The binder covers a face of a DUF503 domain-containing protein from Gammaproteobacteria. This surface is built mostly of beta strands and mixes hydrophobic, polar and charged side chains. The binder is an antibody Fv, made of a VH and a VL chain.

Target sequence: MHIGILTMTFALPRCDSLKEKRQRMGGLHQRYGRHPAVAVCESGARDSLTTSEWTFVVTGPSVPEVESLRSEIEDRLQRGVDGRVTEAHREML

Starting design: VH: EVQLVQSGAEVKKPGASVKVSCKASGYIFTVFVIHWVRQAPGQGLEWMGRILPKFGIINYAQKFQGRVTMTRDTSISTAYMELSRLRSDDTAVYYCARLALRYWGQGTLVTVSS VL: QSVLTQPPSVSEAPRQRVTISCSGSSSLIGGGEVHWYQQLPGKAPKLLIYYADKRPAGVSDRFSGSKSGTSASLAISGLQSEDEADYYCAAADSNTLEWVFGGGTKLTVL

Computed backbone of the complex, before any changes:
């Protein structure tokens, strides 16, 4: 079994409250929170209105399968989040 | 912002052990891979291993296998690196780091002297 | 064990450009991603470049990276005296998943 980690940092222009931030970022939990191979959380910058850090822990039977799911998550977040991705870091275990 | 704050400098005799701590300040310690890297005086960086606290999954660099132990206490968001059977060439600054070595602790000097 | 090889030192005049090379096996550079770190005296390493050519937030665009085959390069343009530091390349070996650092390059700004 292999574990892939993806951590993405977002810039959130014109975000005026933590409530608005949660609304803009809430789709991440809805999409991945129940996925049997993925754990997801806001892992940093929780008190920032203009920045958010999110971590995805992806599991699978092979490195290529873990890489594929991790890449799918990254690609969707690049296009589907009301914010701009500023950094993306990956690890494989 | 998650910060990594390490324990203070230590002086040890050959044959002893040292345990360095790395405290993460932030909400989600368990999902970060914590790496340990050391640097002897005037020398380069040397990777020692990593731990993923959520599952306690550990990988040691082959050079340190059998002498290094990496642990964590998730209740206080702290990772530990213990190096046993110290010798003088273990004198180094020991760093913890996260996010594929994106963010680093301040370093802990361990001096091993007779 | 796999190694990453760097020149031990490089030097160049202020406002000029310098490159620092890093070479290694295909499992370190060819298939893996190379990262670059700056270490000022007495400080922890600071990430400059990740995945060969990406800059984290807060790193000047005077720093750039590239990769070709089993070789990677860090380029520093517009050299300043505060760029005097040790520079390390690093990669996770795609076979062992262990991290390897290059031996470091001391940059002197003349």
């Amino acid at each position: 079994m292999h574990i892939g980690i993806l951590t993405m940092t977002f810039a959130l222009p014109r975000c005026d409250s933590l409530k608005e931030k949660r609304q803009r970022m809430g789709g991440l939990h809805q999409r991945y929170g129940r996925h049997p191979a993925v754990a997801v959380c806001e892992s940093g910058a929780r008190d920032s209105l203009t920045t958010s850090e999110w971590t995805f822990v992806v599991t699978g039977p092979s490195v290529p399968e873990v890489e594929s799911l991790r890449s799918e998550i990254e690609d969707r977040l690049q296009r589907g989040v009301d914010g701009r991705v500023t950094e993306a870091h990956r690890e494989m275990l | 912002e998650v910060q990594l704050v390490q324990s203070g400098a230590e002086v040890k005799k050959p044959g002893a052990s040292v345990k360095v701590s790395c405290k993460a300040s932030g909400y989600i310690f368990t999902v970060f891979v914590i790496h340990w890297v050391r640097q002897a005086p005037g020398q380069g960086l040397e990777w020692m291993g990593r731990i993923l606290p959520k599952f306690g999954i550990i990988n040691y660099a082959q050079k340190f296998q059998g002498r290094v132990t990496m642990t964590r206490d998730t209740s206080i968001s702290t990772a530990y690196m213990e190096l046993s059977r110290l010798r003088s060439d273990d004198t180094a600054v020991y760093y913890c780091a996260r996010l594929a070595l994106r963010y680093w602790g301040q370093g802990t000097l361990v001096t091993v002297s007779s | 064990q796999s190694v990453l090889t760097q020149p031990p030192s490089v030097s160049e005049a202020p406002r000029q450009r310098v490159t620092i090379s890093c070479s290694g096996s295909s499992s370190l550079i060819g298939g893996g991603e190379v990262h670059w770190y700056q270490q000022l005296p007495g400080k922890a390493p600071k990430l400059l470049i990740y995945y060969a050519d990406k800059r984290p937030a807060g790193v000047s665009d005077r720093f750039s990276g590239s990769k070709s085959g089993t070789s990677a390069s860090l380029a520093i343009s517009g050299l300043q005296s505060e760029d005097e530091a040790d520079y390390y390349c690093a990669a996770a070996d795609s076979n062992t998943l262990e991290w390897v650092f290059g031996g470091g390059t001391k940059l002197t700004v003349l």

All structures and outcomes here are computed rather than measured, so real binding may differ. Numbering runs sequentially along each chain. Binder residues are marked VH or VL, and unmarked residues are the target's. Each round edits the current lead, the best design so far.

## Round 1: VL Y50V

Framework residue VL Y50 rests against target H89. What does VL Y50V do to affinity?

Prediction: It reduces it greatly. The variant has no reliable bound pose. Valine is probably too short to replace the aromatic ring against the histidine.

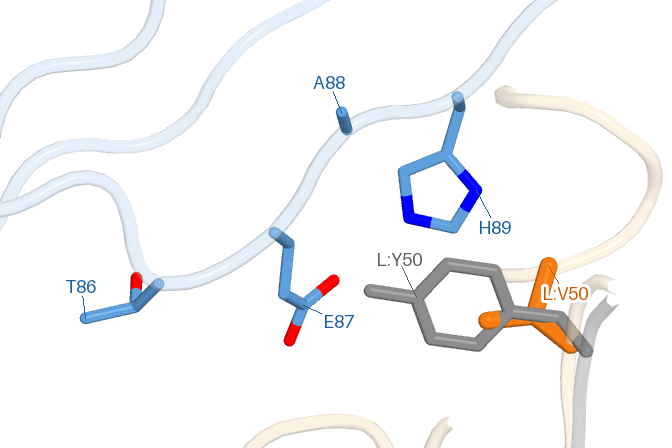
VL Y50V near target T86, E87, A88 and H89, with the old side chain gray, the new one orange and target residues blue. Dashes in these pictures mark polar contacts in a single prediction; some don't hold up in repeat predictions, and the text doesn't count them.

## Round 2: VH I57E

In CDR-H2, VH I57 packs against target I3. Does VH I57E affect binding?

Prediction: It seems to, and binding weakens sharply. No convincing complex emerges, likely because a charged carboxylate is costly to bury against a hydrophobic isoleucine.

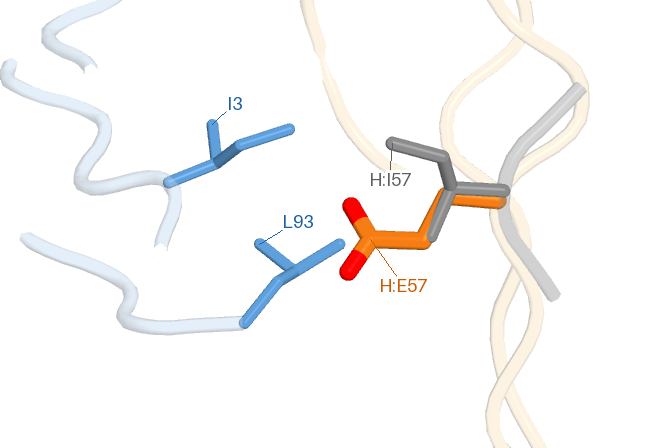
VH I57E, overlaid on the current lead's pose, with target I3 and L93.

## Round 3: VL P56H

VL P56, in CDR-L2, only grazes target E87. Would VL P56H bind better or worse than the current lead?

Prediction: Far worse. The binder's placement becomes uncertain, which so slight a contact does not explain. Proline's rigidity may position neighbouring VL A57, whose backbone hydrogen-bonds to E87.

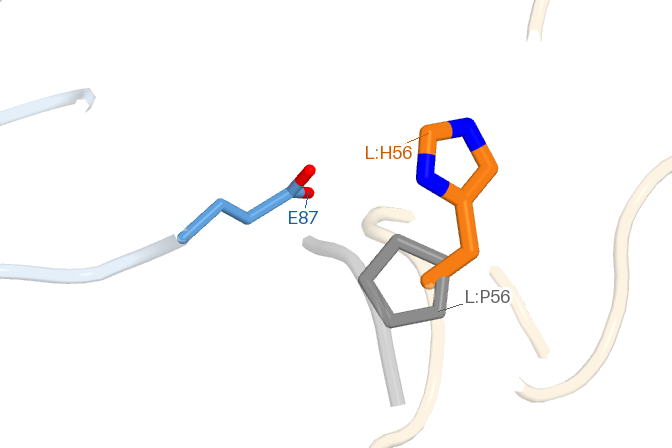
VL P56H beside target E87.

## Round 4: VH I28T

VH I28, in CDR-H1, lies against target C41 and S43. What is the expected outcome of VH I28T?

Prediction: Probably unchanged binding. Threonine keeps the C41 contact and hydrogen-bonds to R46 and the E42 backbone, while VH L99 picks up H89. The new polar bonds may merely offset the lost packing on S43. The edit is not kept.

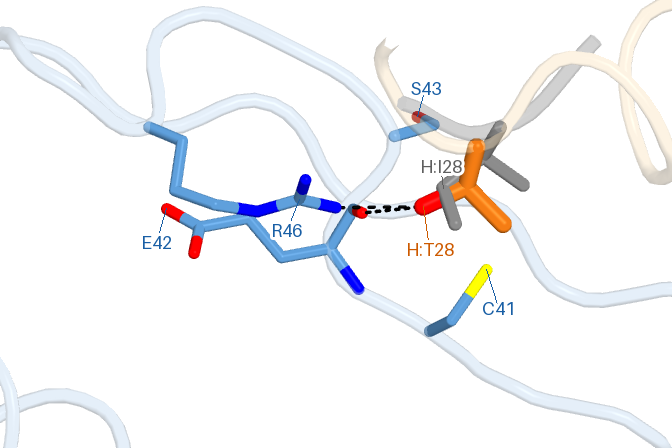
VH I28T with target C41, E42, S43 and R46.

## Round 5: VH V33A

VH V33, in CDR-H1, packs against target E91 and L93. Does VH V33A help or harm binding?

Prediction: It harms it badly. The variant finds no dependable pose. Trimming valine to alanine plausibly leaves a gap where a close fit is needed.

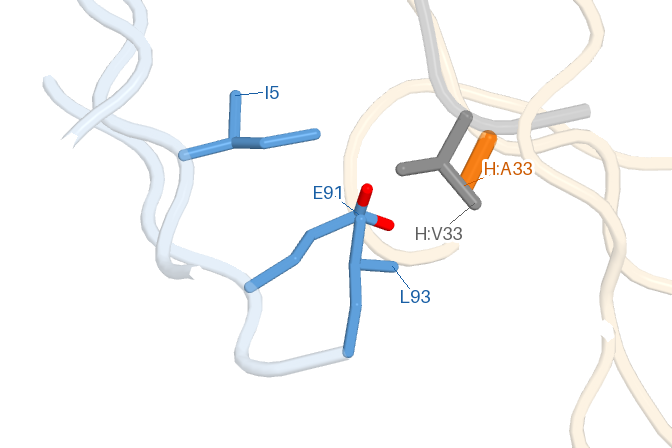
VH V33A with target I5, E91 and L93.

## Round 6: VH L99G

In CDR-H3, VH L99 sits on target T7. Does VH L99G favour or disfavour binding?

Prediction: It strongly disfavours it. Glycine merely brushes E91. VH F32 takes up T7 and other contacts form, but CDR-H1 loses its packing on C41, R46 and V57. Leucine's shape probably helps seat the surrounding loops.

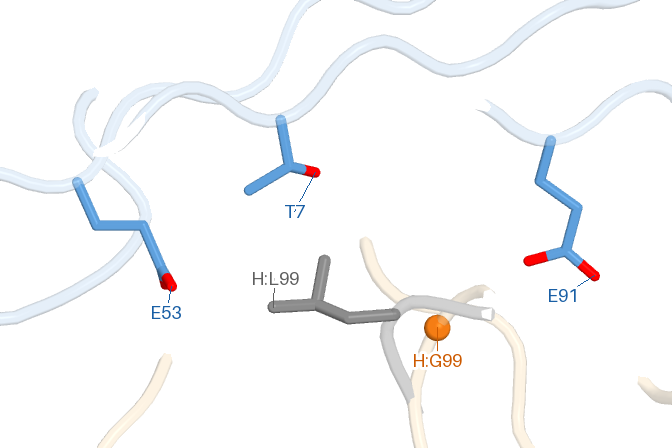
VH L99G with target T7, E53 and E91.

## Round 7: VH A100M

VH A100, in CDR-H3, packs on target E91 and bonds to it through its own backbone. What does VH A100M do to affinity?

Prediction: It reduces it. Methionine spreads over H89, R90 and E91, and VH L99 gains H89, but the backbone hydrogen bond disappears, as does VH Y27's contact with R46. The long side chain may push the loop out of bonding position.

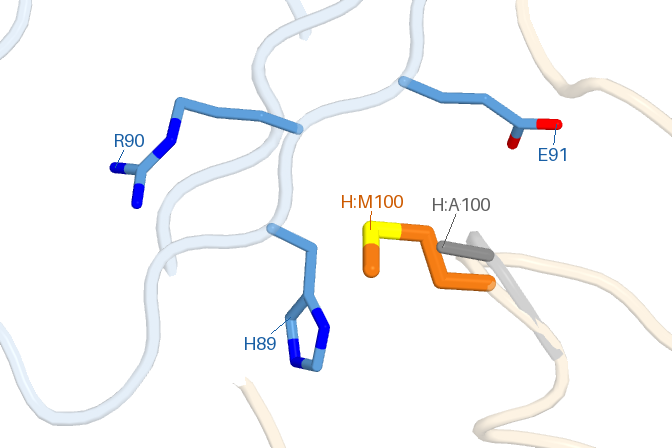
VH A100M with target H89, R90 and E91.

## Round 8: VL L97Y

VL L97, in CDR-L3, touches target M92 and L93. Does VL L97Y affect binding?

Prediction: It seems to, and binding improves. Tyrosine keeps both partners, although VH V31 loses V57. The contacts alone do not explain the gain, but a broad ring may cover the target's hydrophobic C-terminal end more fully. This variant becomes the current lead.

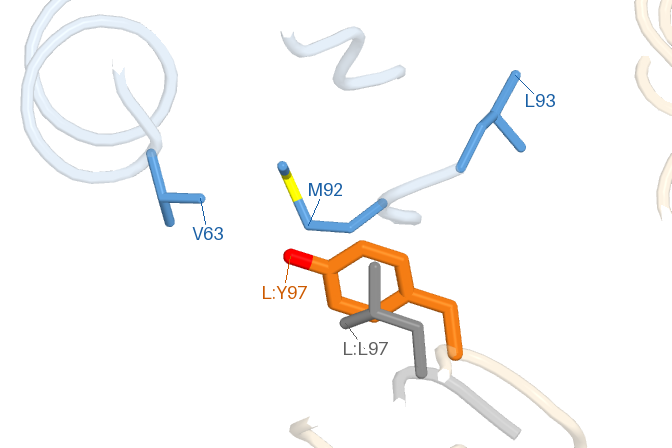
VL L97Y with target V63, M92 and L93.

## Round 9: VH I28T

With VL Y97 in place, VH I28 packs against target S43. Would VH I28T now bind better or worse than the current lead?

Prediction: Neither; about the same. This time threonine makes no lasting target contact, while VH V31 regains V57. Together with round 4, this suggests that the side chain here contributes little. Isoleucine stays.

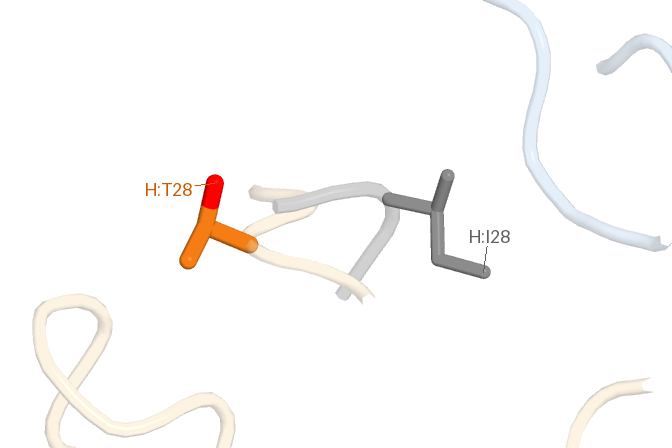
VH I28T, with the old binder overlaid on the new pose and no target residue near enough to draw.

## Round 10: VH A100D

VH A100 still holds target E91 through packing and a backbone hydrogen bond. What is the expected outcome of VH A100D?

Prediction: Probably much diminished binding. No trustworthy pose is found. Aspartate would bring a negative charge close to E91, making repulsion a likely cause.

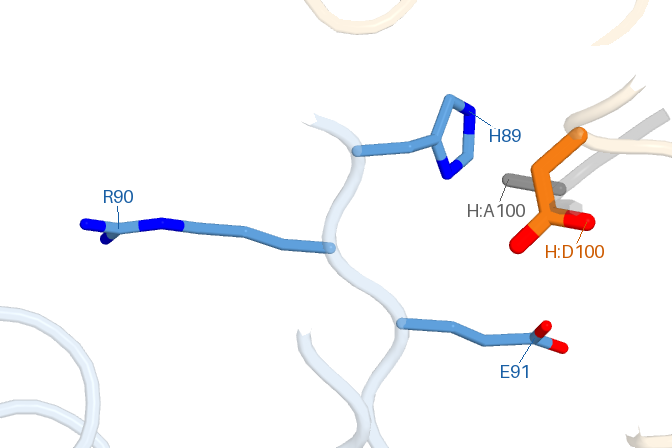
VH A100D with target H89, R90 and E91.

## Round 11: VH L99Y

In the current lead, VH L99 contacts both T7 and H89 of the target. Does VH L99Y help or harm binding?

Prediction: It harms it severely. Tyrosine retains both partners and VH F32 gains T7, but VH A100 stops packing on E91. The ring may be too bulky. Since glycine also fares poorly, the site appears to need a medium-sized side chain.

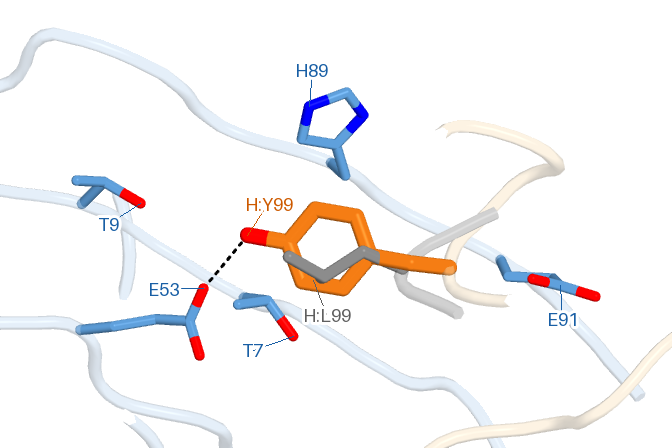
VH L99Y with target T7, T9, E53, H89 and E91.

## Round 12: VH F32Q

VH F32, in CDR-H1, leans on target S43. Does VH F32Q favour or disfavour binding?

Prediction: It favours it. Glutamine hydrogen-bonds to S43, E53 and T55, and VL Y50 adds packing on E87. An amide can both donate and accept hydrogen bonds, so it likely suits this polar patch better than a phenyl ring. The edit joins VL L97Y in the current lead.

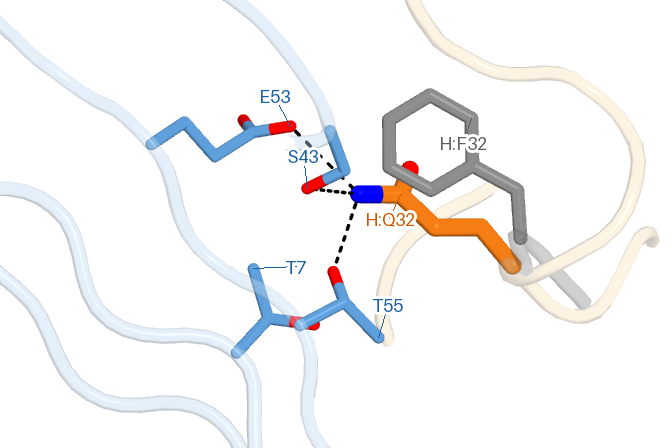
VH F32Q with target T7, S43, E53 and T55.

## Round 13: VL P56R

VL P56 remains in only glancing contact with target E87. What does VL P56R do to affinity?

Prediction: It reduces it greatly. Despite its opposite charge, arginine also just skims E87. VH R102 gains packing there, but VL Y50 loses a hydrogen bond to the A88 backbone and VH L99 loses H89. As with histidine, the likely cost is the loop shape that proline enforces.

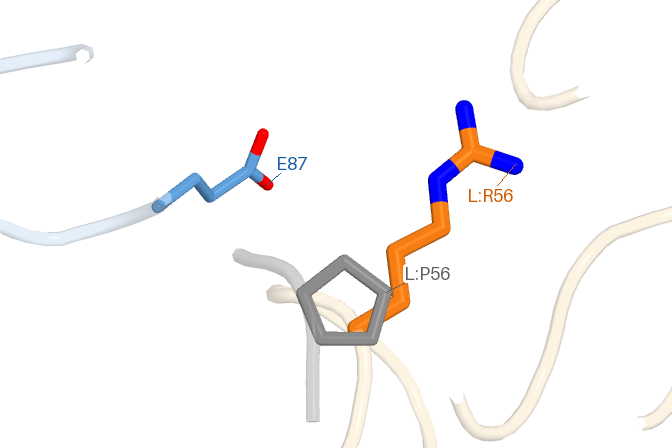
VL P56R beside target E87.

## Round 14: VL A92K

VL A92, in CDR-L3, has no consistent contact with the target. Does VL A92K affect binding?

Prediction: It doesn't appear to. Lysine lightly touches E91 and M92 without forming a salt bridge. VH R50 gains a hydrogen bond to the M92 backbone, while VL Y50 loses packing on E87 and VL Y97 on L93. These shifts may cancel, and the edit is not kept.

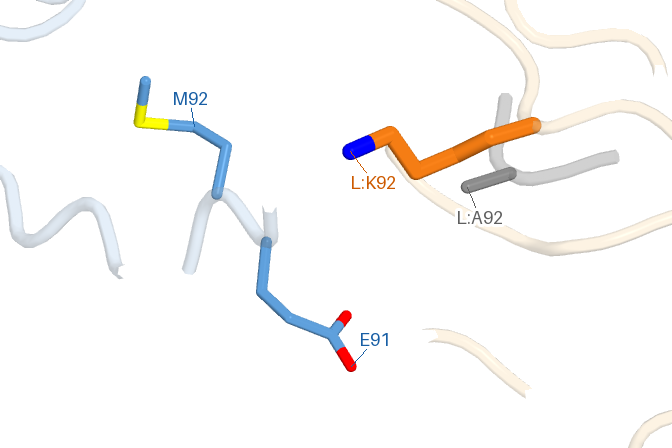
VL A92K with target E91 and M92.

## Round 15: VH A100N

VH A100 retains its packing and backbone bond with target E91. Would VH A100N bind better or worse than the current lead?

Prediction: Neither; about the same. Asparagine preserves both interactions and adds a hydrogen bond to the R90 backbone, while VL Y50 loses its bond to A88. Asparagine resembles aspartate in size, which supports charge as the problem in round 10. Alanine stays.

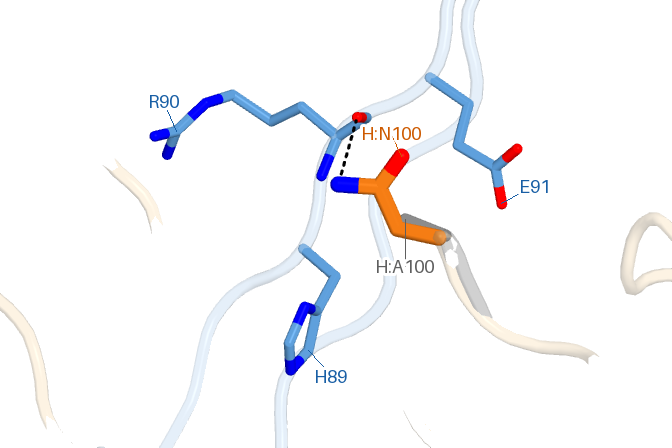
VH A100N with target H89, R90 and E91.

## Round 16: VH R98D

VH R98, in CDR-H3, forms a salt bridge with target E53. What is the expected outcome of VH R98D?

Prediction: Probably diminished binding. Aspartate makes no stable target contact, VH Q32 loses its bond to E53, and VH L99 lets go of H89. Reversing the charge removes the bridge and likely unsettles the neighbouring polar network.

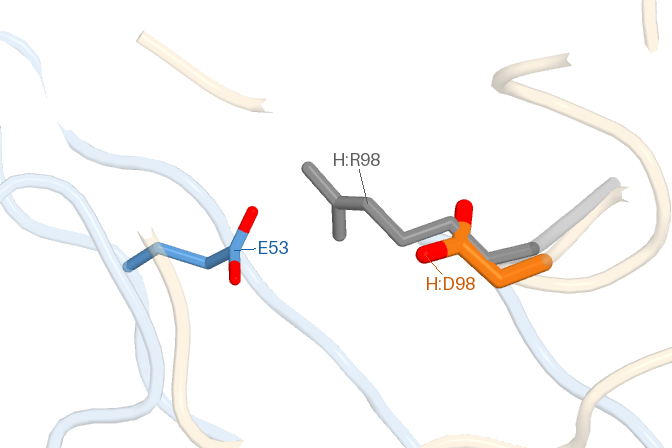
VH R98D with target E53.

## The final design

The best design is the one from round 12, carrying VL L97Y and VH F32Q. It is predicted to bind far better than the starting design, with a confidently modelled interface.

Final sequence: VH: EVQLVQSGAEVKKPGASVKVSCKASGYIFTVQVIHWVRQAPGQGLEWMGRILPKFGIINYAQKFQGRVTMTRDTSISTAYMELSRLRSDDTAVYYCARLALRYWGQGTLVTVSS VL: QSVLTQPPSVSEAPRQRVTISCSGSSSLIGGGEVHWYQQLPGKAPKLLIYYADKRPAGVSDRFSGSKSGTSASLAISGLQSEDEADYYCAAADSNTYEWVFGGGTKLTVL

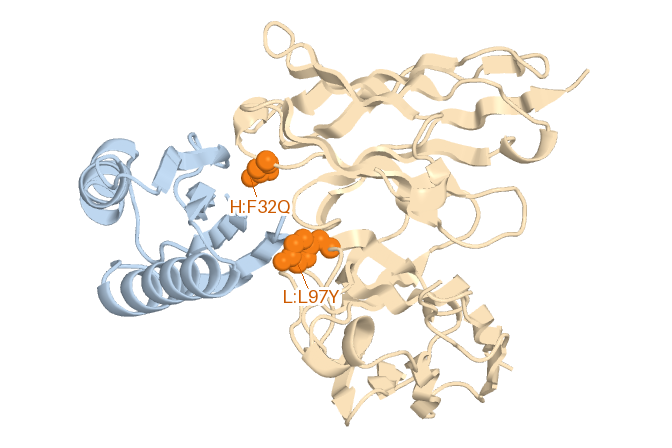
The final complex, with the target pale blue, the binder pale orange, and VH Q32 and VL Y97 as orange spheres.

## What this target wants from a binder

The predictions favour hydrophobic cover for target I3, I5, M92 and L93, supplied by VH V33, VH L52, VH I57 and the aromatic VL Y97. Around H89, they favour the ring of VL Y50 and the medium-sized VH L99, which also covers T7.

The polar patch of S43, E53 and T55 is best served, among the residues tried, by the amide of VH Q32, with the positive VH R98 paired to E53. VH R102 similarly pairs with E87, though it goes untested. Beside E91, VH position 100 suits a compact, uncharged residue that preserves the backbone hydrogen bond, such as alanine or asparagine. VH position 28 and VL position 92 tolerate the edits tried.

The predictions argue against acidic residues at VH positions 57, 98 and 100, against shrinking VH V33, VH L99 or VL Y50, and against added bulk such as tyrosine at VH position 99 or methionine at VH position 100. They also favour keeping VL P56, however little it touches the target.